Mutating a nanobody against a bacterial glyoxalase-family protein

The target is a bacterial glyoxalase/fosfomycin resistance/dioxygenase domain-containing protein.

Target sequence: MIIPNLLVTDIEKSLSFYRDILGMELVVLVSPQKDVSFEGNGAGAAFATLEWKNQNNKNNEAQSGGQIMLQTAQSLADELPIYSSENSPTPSGTIYFRGLSPEIILNKVPQNIIVKGPLQQWYGMNELYLRDPDGYIICVGIPIGNAPQ

Starting nanobody, numbered sequentially along the chain: QVQLQESGGGLVQAGGSLRLSCAASGHTSRIKYIGWFRQAPGKEREFVGAIGWSDGSTSYADSVKDRFTISRDNAKNTVYLEMNNLKPEDTAVYYCAAMVAYPPGGGSEKFYKYWGQGTQVTVSS

Co-folded model of the target and the binder:
Amino acid sequence: MIIPNLLVTDIEKSLSFYRDILGMELVVLVSPQKDVSFEGNGAGAAFATLEWKNQNNKNNEAQSGGQIMLQTAQSLADELPIYSSENSPTPSGTIYFRGLSPEIILNKVPQNIIVKGPLQQWYGMNELYLRDPDGYIICVGIPIGNAPQ
Amino acid sequence: QVQLQESGGGLVQAGGSLRLSCAASGHTSRIKYIGWFRQAPGKEREFVGAIGWSDGSTSYADSVKDRFTISRDNAKNTVYLEMNNLKPEDTAVYYCAAMVAYPPGGGSEKFYKYWGQGTQVTVSS
């Protein structure tokens, strides 16, 4: 199991994208004072964990599709002194979330964050590429012919 | 929306054994770890041990490592704490708790979202 940890400038802004647009579930928030909570808008937070749920149509049971972590530059530098608290995100890759139809979220997505799509790819996926608040490129995709659950 | 219920507490003589159960219900697919904690009167709650919900991996506090064993019955969504060679200092209220995030915090109670009501264990000399 792999859990990406993304350097972000503002966890509240990241939650407006990952939770409010993509529908990920907030699992944990941590303050700079190491206070832990399981809800909130992320204002002033140093760290967050979010969960992506895959729908299982046959069993109607939700299973974890994975988790991501979000961390501020100061919090990351406190844990790993090789990093600077002045670092900014410099994204160079993409993260692909399976199981969400682009059409389900399209009305919630501001036009200026759409990088590509929605489109049907030759390899059988319906995809939408978005830019998050820090410039990370996020793909949401579902196999052609499937409805989201 | 995970519910946890401990059972199996009671009075036992020093050197004896006891098995606690933690029954999980509700959205149990969200559980990543089940942890056991204990709190003696007038003391802070302390970590006893934990088990990974999916992989069954276990960890223990040093004070109980050779005497306590944590196991899971997948069919019953139940975690057990087997306590052997009990000592008077093991007297406490024992809690099970569920963590829904992976790292960090396996030994820190702050990262456990759902808690049982606790069960009393009393070890008499």
């Amino acid at each position: 199991m792999i859990i990406p940890n993304l350097l972000v400038t503002d966890i509240e802004k990241s939650l407006s994208f990952y939770r409010d647009i993509l529908g990920m579930e907030l699992v944990v928030l941590v303050s700079p004072q190491k206070d832990v909570s399981f809800e909130g808008n992320g204002a002033g937070a140093a760290f967050a964990t979010l969960e992506w749920k895959n729908q299982n149509n046959k069993n109607n049971e939700a299973q974890s599709g994975g988790q991501i972590m979000l961390q501020t530059a100061q919090s990351l530098a406190d844990e790993l002194p090789i990093y600077s608290s002045e670092n900014s995100p410099t994204p160079s890759g993409t993260i692909y979330f399976r199981g969400l139809s682009p059409e389900i979220i399209l009305n919630k997505v501001p036009q200026n964050i759409i990088v590509k799509g929605p489109l049907q790819q030759w390899y059988g996926m319906n995809e939408l590429y978005l830019r998050d608040p820090d410039g990370y490129i996020i793909c949401v995709g579902i196999p052609i012919g499937n409805a989201p659950q | 929306q995970v519910q946890l219920q401990e059972s199996g507490g009671g009075l036992v003589q020093a050197g004896g054994s006891l098995r606690l159960s933690c029954a999980a219900s509700g959205h149990t697919s969200r559980i990543k770890y089940i942890g056991w904690f204990r709190q003696a009167p007038g003391k802070e709650r302390e970590f006893v041990g934990a088990i990974g919900w999916s992989d069954g991996s276990t960890s223990y506090a040093d004070s109980v490592k050779d005497r306590f064993t944590i196991s899971r019955d997948n069919a019953k969504n139940t975690v057990y704490l087997e306590m052997n060679n009990l000592k008077p200092e093991d007297t406490a209220v024992y809690y099970c708790a569920a963590m829904v995030a992976y790292p960090p915090g396996g030994g820190s109670e702050k990262f456990y979202k759902y808690w049982g009501q606790g069960t009393q264990v009393t070890v008499s000399s």

All structures here are computed, and every verdict on binding comes from a prediction about the interface, not from a measurement.

Round 1. R30Y and K110V together come out far behind the starting design in the prediction. In the original nanobody, R30 of CDR1 forms a salt bridge with target E25, while K110 of CDR3 hydrogen-bonds to the backbone of target K34 and lies against V36. Tyrosine cannot supply that charge, nor valine that hydrogen bond. The mutant cannot be placed reliably on the target, so we cannot tell which loss matters.

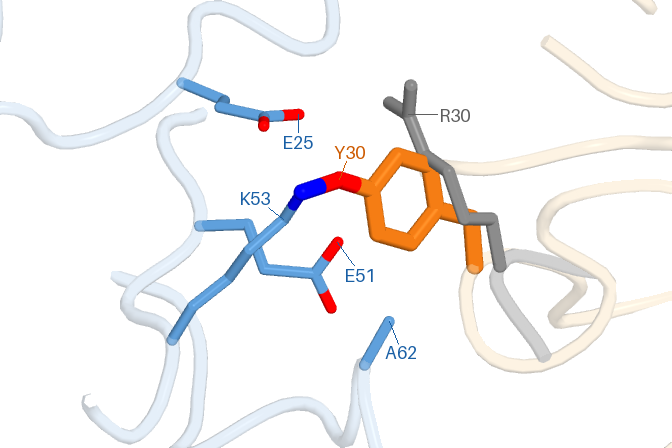
R30Y near target E25, E51, K53 and A62, with the old side chain gray, the new one orange and target residues blue. These views use one predicted model apiece and draw its polar contacts as dashes; the text counts only contacts that most of the models share.

Round 2. V100L, in CDR3, is predicted to improve binding and becomes the baseline. Leucine keeps the backbone hydrogen bond to target Q67 but gives up valine's contact with V27, and binder P104 leaves target F47. The gains lie elsewhere: binder R30 reaches target E51 and K53, and the Y102 backbone bonds to target T49. The benefit may therefore come from how the neighboring residues settle.

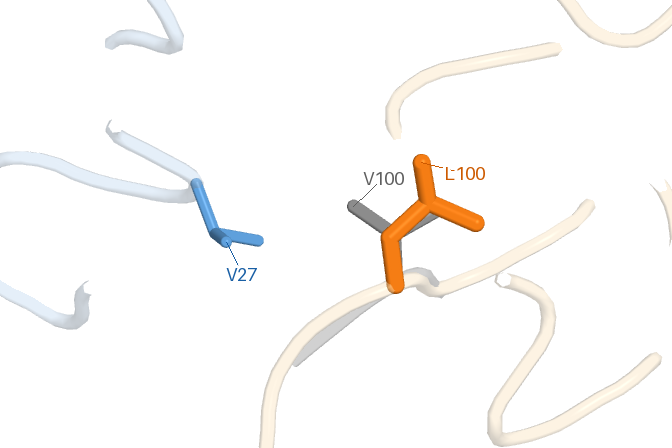
V100L beside target V27.

Round 3. With S29G and F111L, predicted affinity is essentially unchanged, and the baseline stands. Glycine removes a CDR1 hydrogen bond to the backbone of target A62. In CDR3, F111 covers target V28, V30 and V36, whereas the smaller leucine reaches only V36. Binder A101 and Y102 shed contacts too. The contacts do not explain why these losses cost so little.

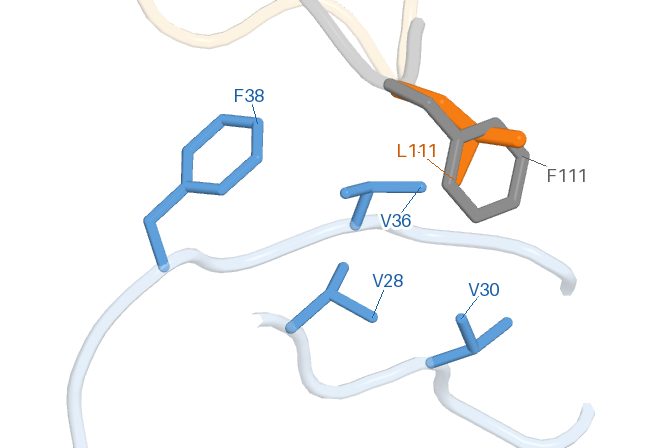
F111L against target V28, V30, V36 and F38.

Round 4. The CDR3 pair Y102R and K113L scores far below the baseline. Y102 normally rests against target M1 and I3, with backbone hydrogen bonds to T49 and Q67, and K113 lies along target F38. The mutant has no dependable binding geometry to inspect. Putting a charge against methionine and isoleucine is a plausible problem, but the effect of K113L cannot be separated out.

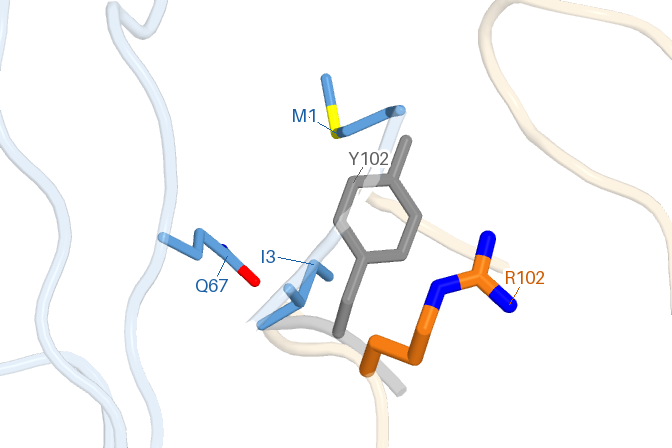
Y102R with target M1, I3 and Q67.

Round 5. Combining Y102F with K110Q is computed to be unfavorable. Phenylalanine retains target M1, I3 and the backbone bond to Q67, though not the one to T49. Glutamine still touches target V36 but loses lysine's hydrogen bond to the K34 backbone. Binder R30 and P103 also part from target K53 and M69, respectively. Since the ring at 102 keeps its hydrophobic partners, K110Q is the likelier cause.

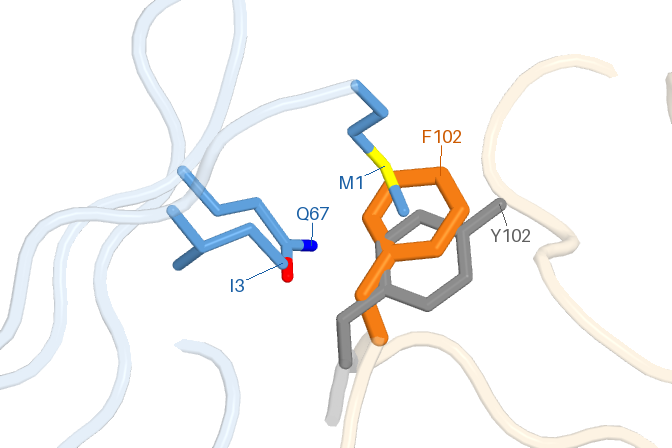
Y102F with target M1, I3 and Q67.

Round 6. P103T and K113R, both in CDR3, score above the baseline and are carried forward. Threonine keeps proline's contact with target M69 but not F47, and arginine takes over lysine's place against F38. Binder Y102 now leans on target Q67, while S29, R30 and A101 each lose contact with part of the target. Releasing proline's backbone constraint could help, as could arginine's flat guanidinium beside an aromatic ring, but neither mutation is tested alone.

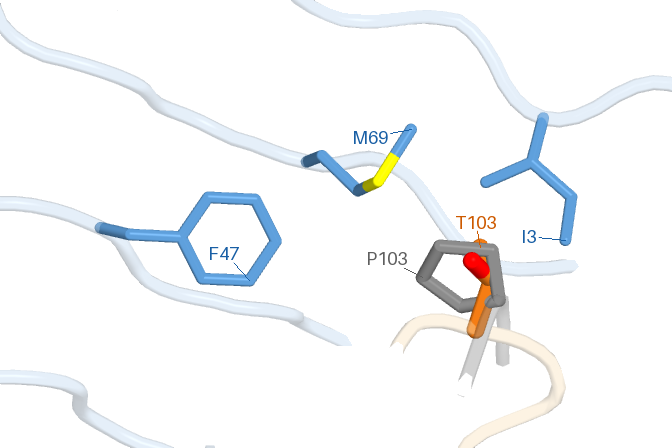
P103T near target I3, F47 and M69.

Round 7. Y102F with T103L comes out level with the baseline in the prediction and is not kept. Phenylalanine reproduces tyrosine's contacts with target M1, I3 and Q67, and leucine adds I3 to the M69 contact. The tyrosine hydroxyl thus looks dispensable, which strengthens the suspicion of K110Q in round 5. Extra hydrophobic surface at 103 brings no evident benefit.

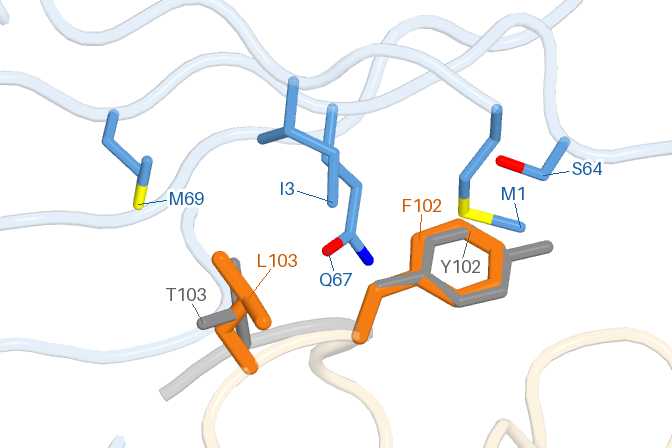
Y102F and T103L among target M1, I3, S64, Q67 and M69.

Round 8. Predicted affinity is lower with P104R and R113L. Arginine at CDR3 position 104 trades proline's contact with target F47 for a salt bridge to E79, and leucine at 113 stays against target F38. The new ion pair may not compensate for the lost hydrophobic contact, or F38 may prefer a long, basic partner to leucine.

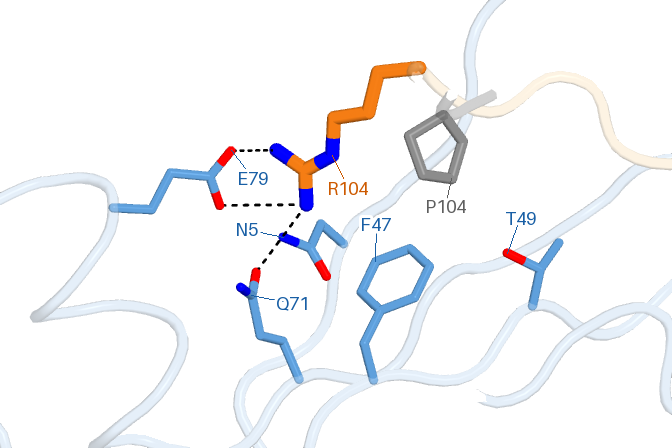
P104R with target N5, F47, T49, Q71 and E79.

Round 9. K32T, on its own in CDR1, is predicted to impair binding. Lysine forms a salt bridge with target E51, despite the nearby positive charge of target K53. Threonine is short and neutral, and only grazes target Q67. With no second mutation to confuse the reading, the salt bridge appears to be worth more than any relief from repulsion.

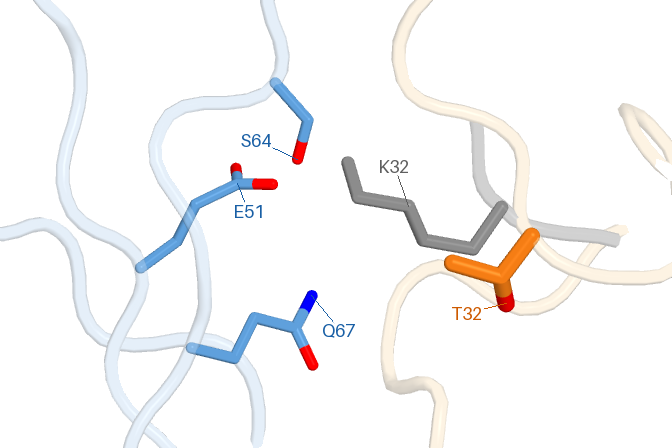
K32T near target E51, S64 and Q67.

Round 10. R30S and F111L score about the same as the baseline, which stays. Serine exchanges the salt bridge with target E25 for a hydrogen bond to target K53. Leucine holds on to target V36 but not V28, and binder A101 gains contact with target T49. The R30 salt bridge seems replaceable, at least by a small polar residue that finds another partner.

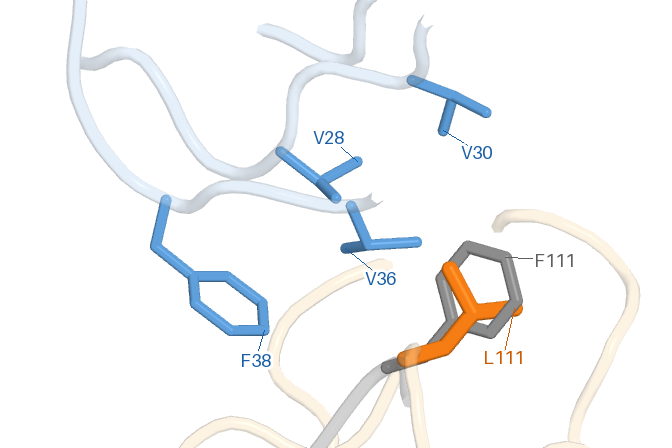
F111L facing target V28, V30, V36 and F38.

Round 11. For K32F with F111Y, predicted affinity is much lower. Phenylalanine at 32 abandons the salt bridge with target E51 and contacts M1 and I3, partners of binder Y102, which itself loses contact with M1 and some with Q67. Tyrosine at 111 keeps target V36 but loses V28, and new contacts from binder A101 to target V27 and T49 do not rescue the design. The lost charge fits round 9, though competition with Y102 or a hydroxyl among valines could add to the cost.

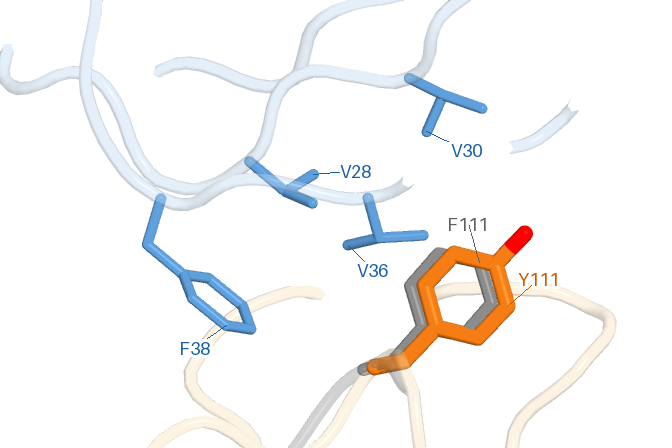
F111Y against target V28, V30, V36 and F38.

Round 12. K32T paired with L100K is computed to be strongly unfavorable. Threonine again forfeits target E51 and merely brushes Q67. Lysine at 100 preserves the backbone bond to target Q67 and forms a salt bridge with E25. The drop exceeds that of K32T alone on the same baseline, so L100K seems to add a penalty despite its ion pair, perhaps by bringing charge close to hydrophobic target V27.

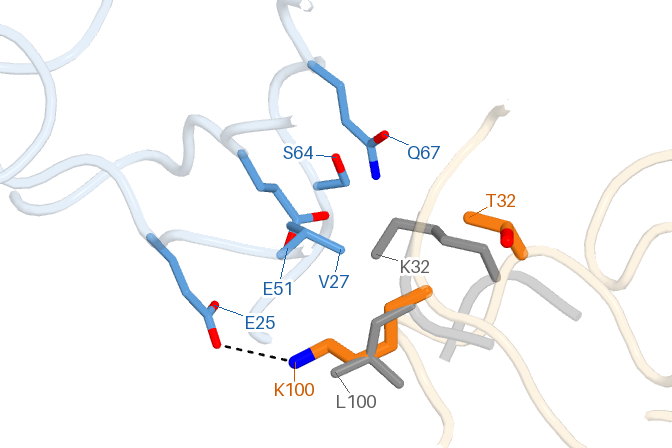
L100K and K32T with target E25, V27, E51, S64 and Q67.

Round 13. The CDR3 mutations A101F and R113Y fall far behind in the prediction. A101 only lightly touches target V27, T49 and Q67, whereas phenylalanine reaches V28, V30 and V36, the patch used by binder F111. Tyrosine at 113 adds target V36 to F38. The nanobody shifts, making new contacts through L100, P104 and K110 but losing its K32 salt bridge to E51, its L100 bond to Q67 and its Y102 contact with M1. The added bulk probably pushes it off these anchors.

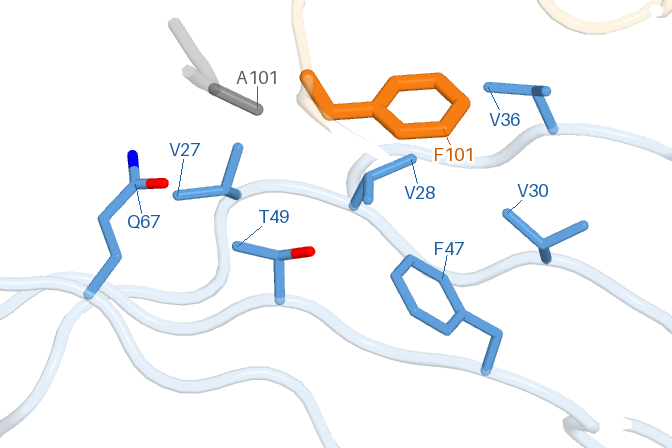
A101F among target V27, V28, V30, V36, F47, T49 and Q67.

Round 14. G52L in CDR2 and G107F in CDR3 come out ahead in the prediction, and both join the baseline. Neither position touches the target consistently, before or after, so the contacts do not explain the gain. Replacing glycines might restrict the loops to a useful shape, but that is conjecture.

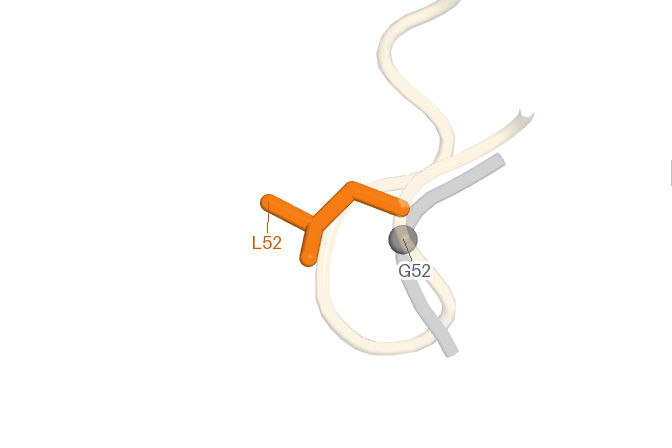
G52L, with no target residue close enough to be drawn.

Round 15. A101G with F111L scores below the baseline and is dropped. Glycine, like alanine, only skims target V27 and Q67. Leucine gives up phenylalanine's hold on target V28, V30 and V36, leaving slight contact with V36 and F38. Binder T103 loses target M69, and K110 loses its bond to the K34 backbone. Since F111L is tolerated in rounds 3 and 10, glycine may be loosening CDR3, although the baselines differ.

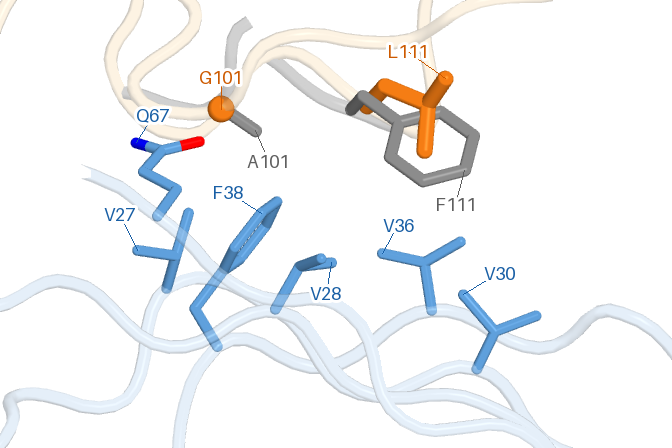
F111L and A101G near target V27, V28, V30, V36, F38 and Q67.

The best design is that of round 14, carrying G52L, V100L, P103T, G107F and K113R. Its interface is confidently modelled, and its predicted affinity is far higher than that of the start.

Final sequence: QVQLQESGGGLVQAGGSLRLSCAASGHTSRIKYIGWFRQAPGKEREFVGAILWSDGSTSYADSVKDRFTISRDNAKNTVYLEMNNLKPEDTAVYYCAAMLAYTPGGFSEKFYRYWGQGTQVTVSS

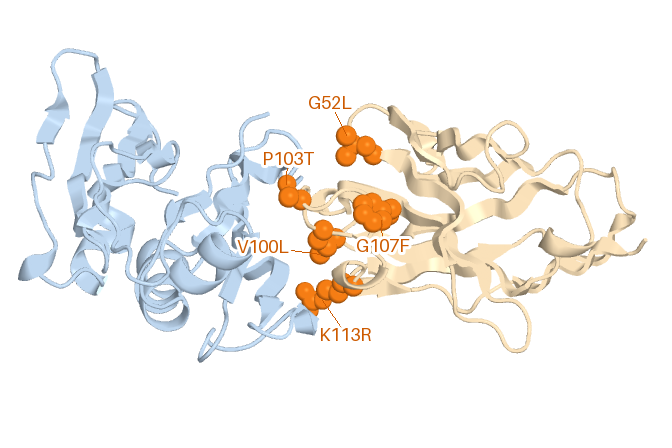
The final complex, with the target pale blue, the binder pale orange and the side chains that differ from the start as orange spheres.

Against this target, the predictions favor a CDR3 laid across hydrophobic strand residues, with a positive charge from CDR1 alongside. The clearest preferences are lysine at binder position 32, paired with target E51, and leucine over valine or lysine at 100, whose backbone bonds to target Q67. An aromatic ring at 102, tyrosine or phenylalanine, suits target M1 and I3, and threonine or leucine at 103 suits M69. Phenylalanine at 111 covers the target's valine patch most fully, although leucine is sometimes tolerated.

On evidence from paired mutations only, the predictions also favor lysine at binder position 110 for the target K34 backbone, a long basic side chain at 113 against target F38, and alanine at 101. The contacts of binder S29 and R30 look more negotiable, while L52 and F107 are worth keeping together although their role is unexplained. Avoid removing the charge at 32, adding charge at 100 or 102, or introducing bulk that displaces the anchors. In these models, a new salt bridge or more hydrophobic contact does not reliably repay the loss of an established interaction.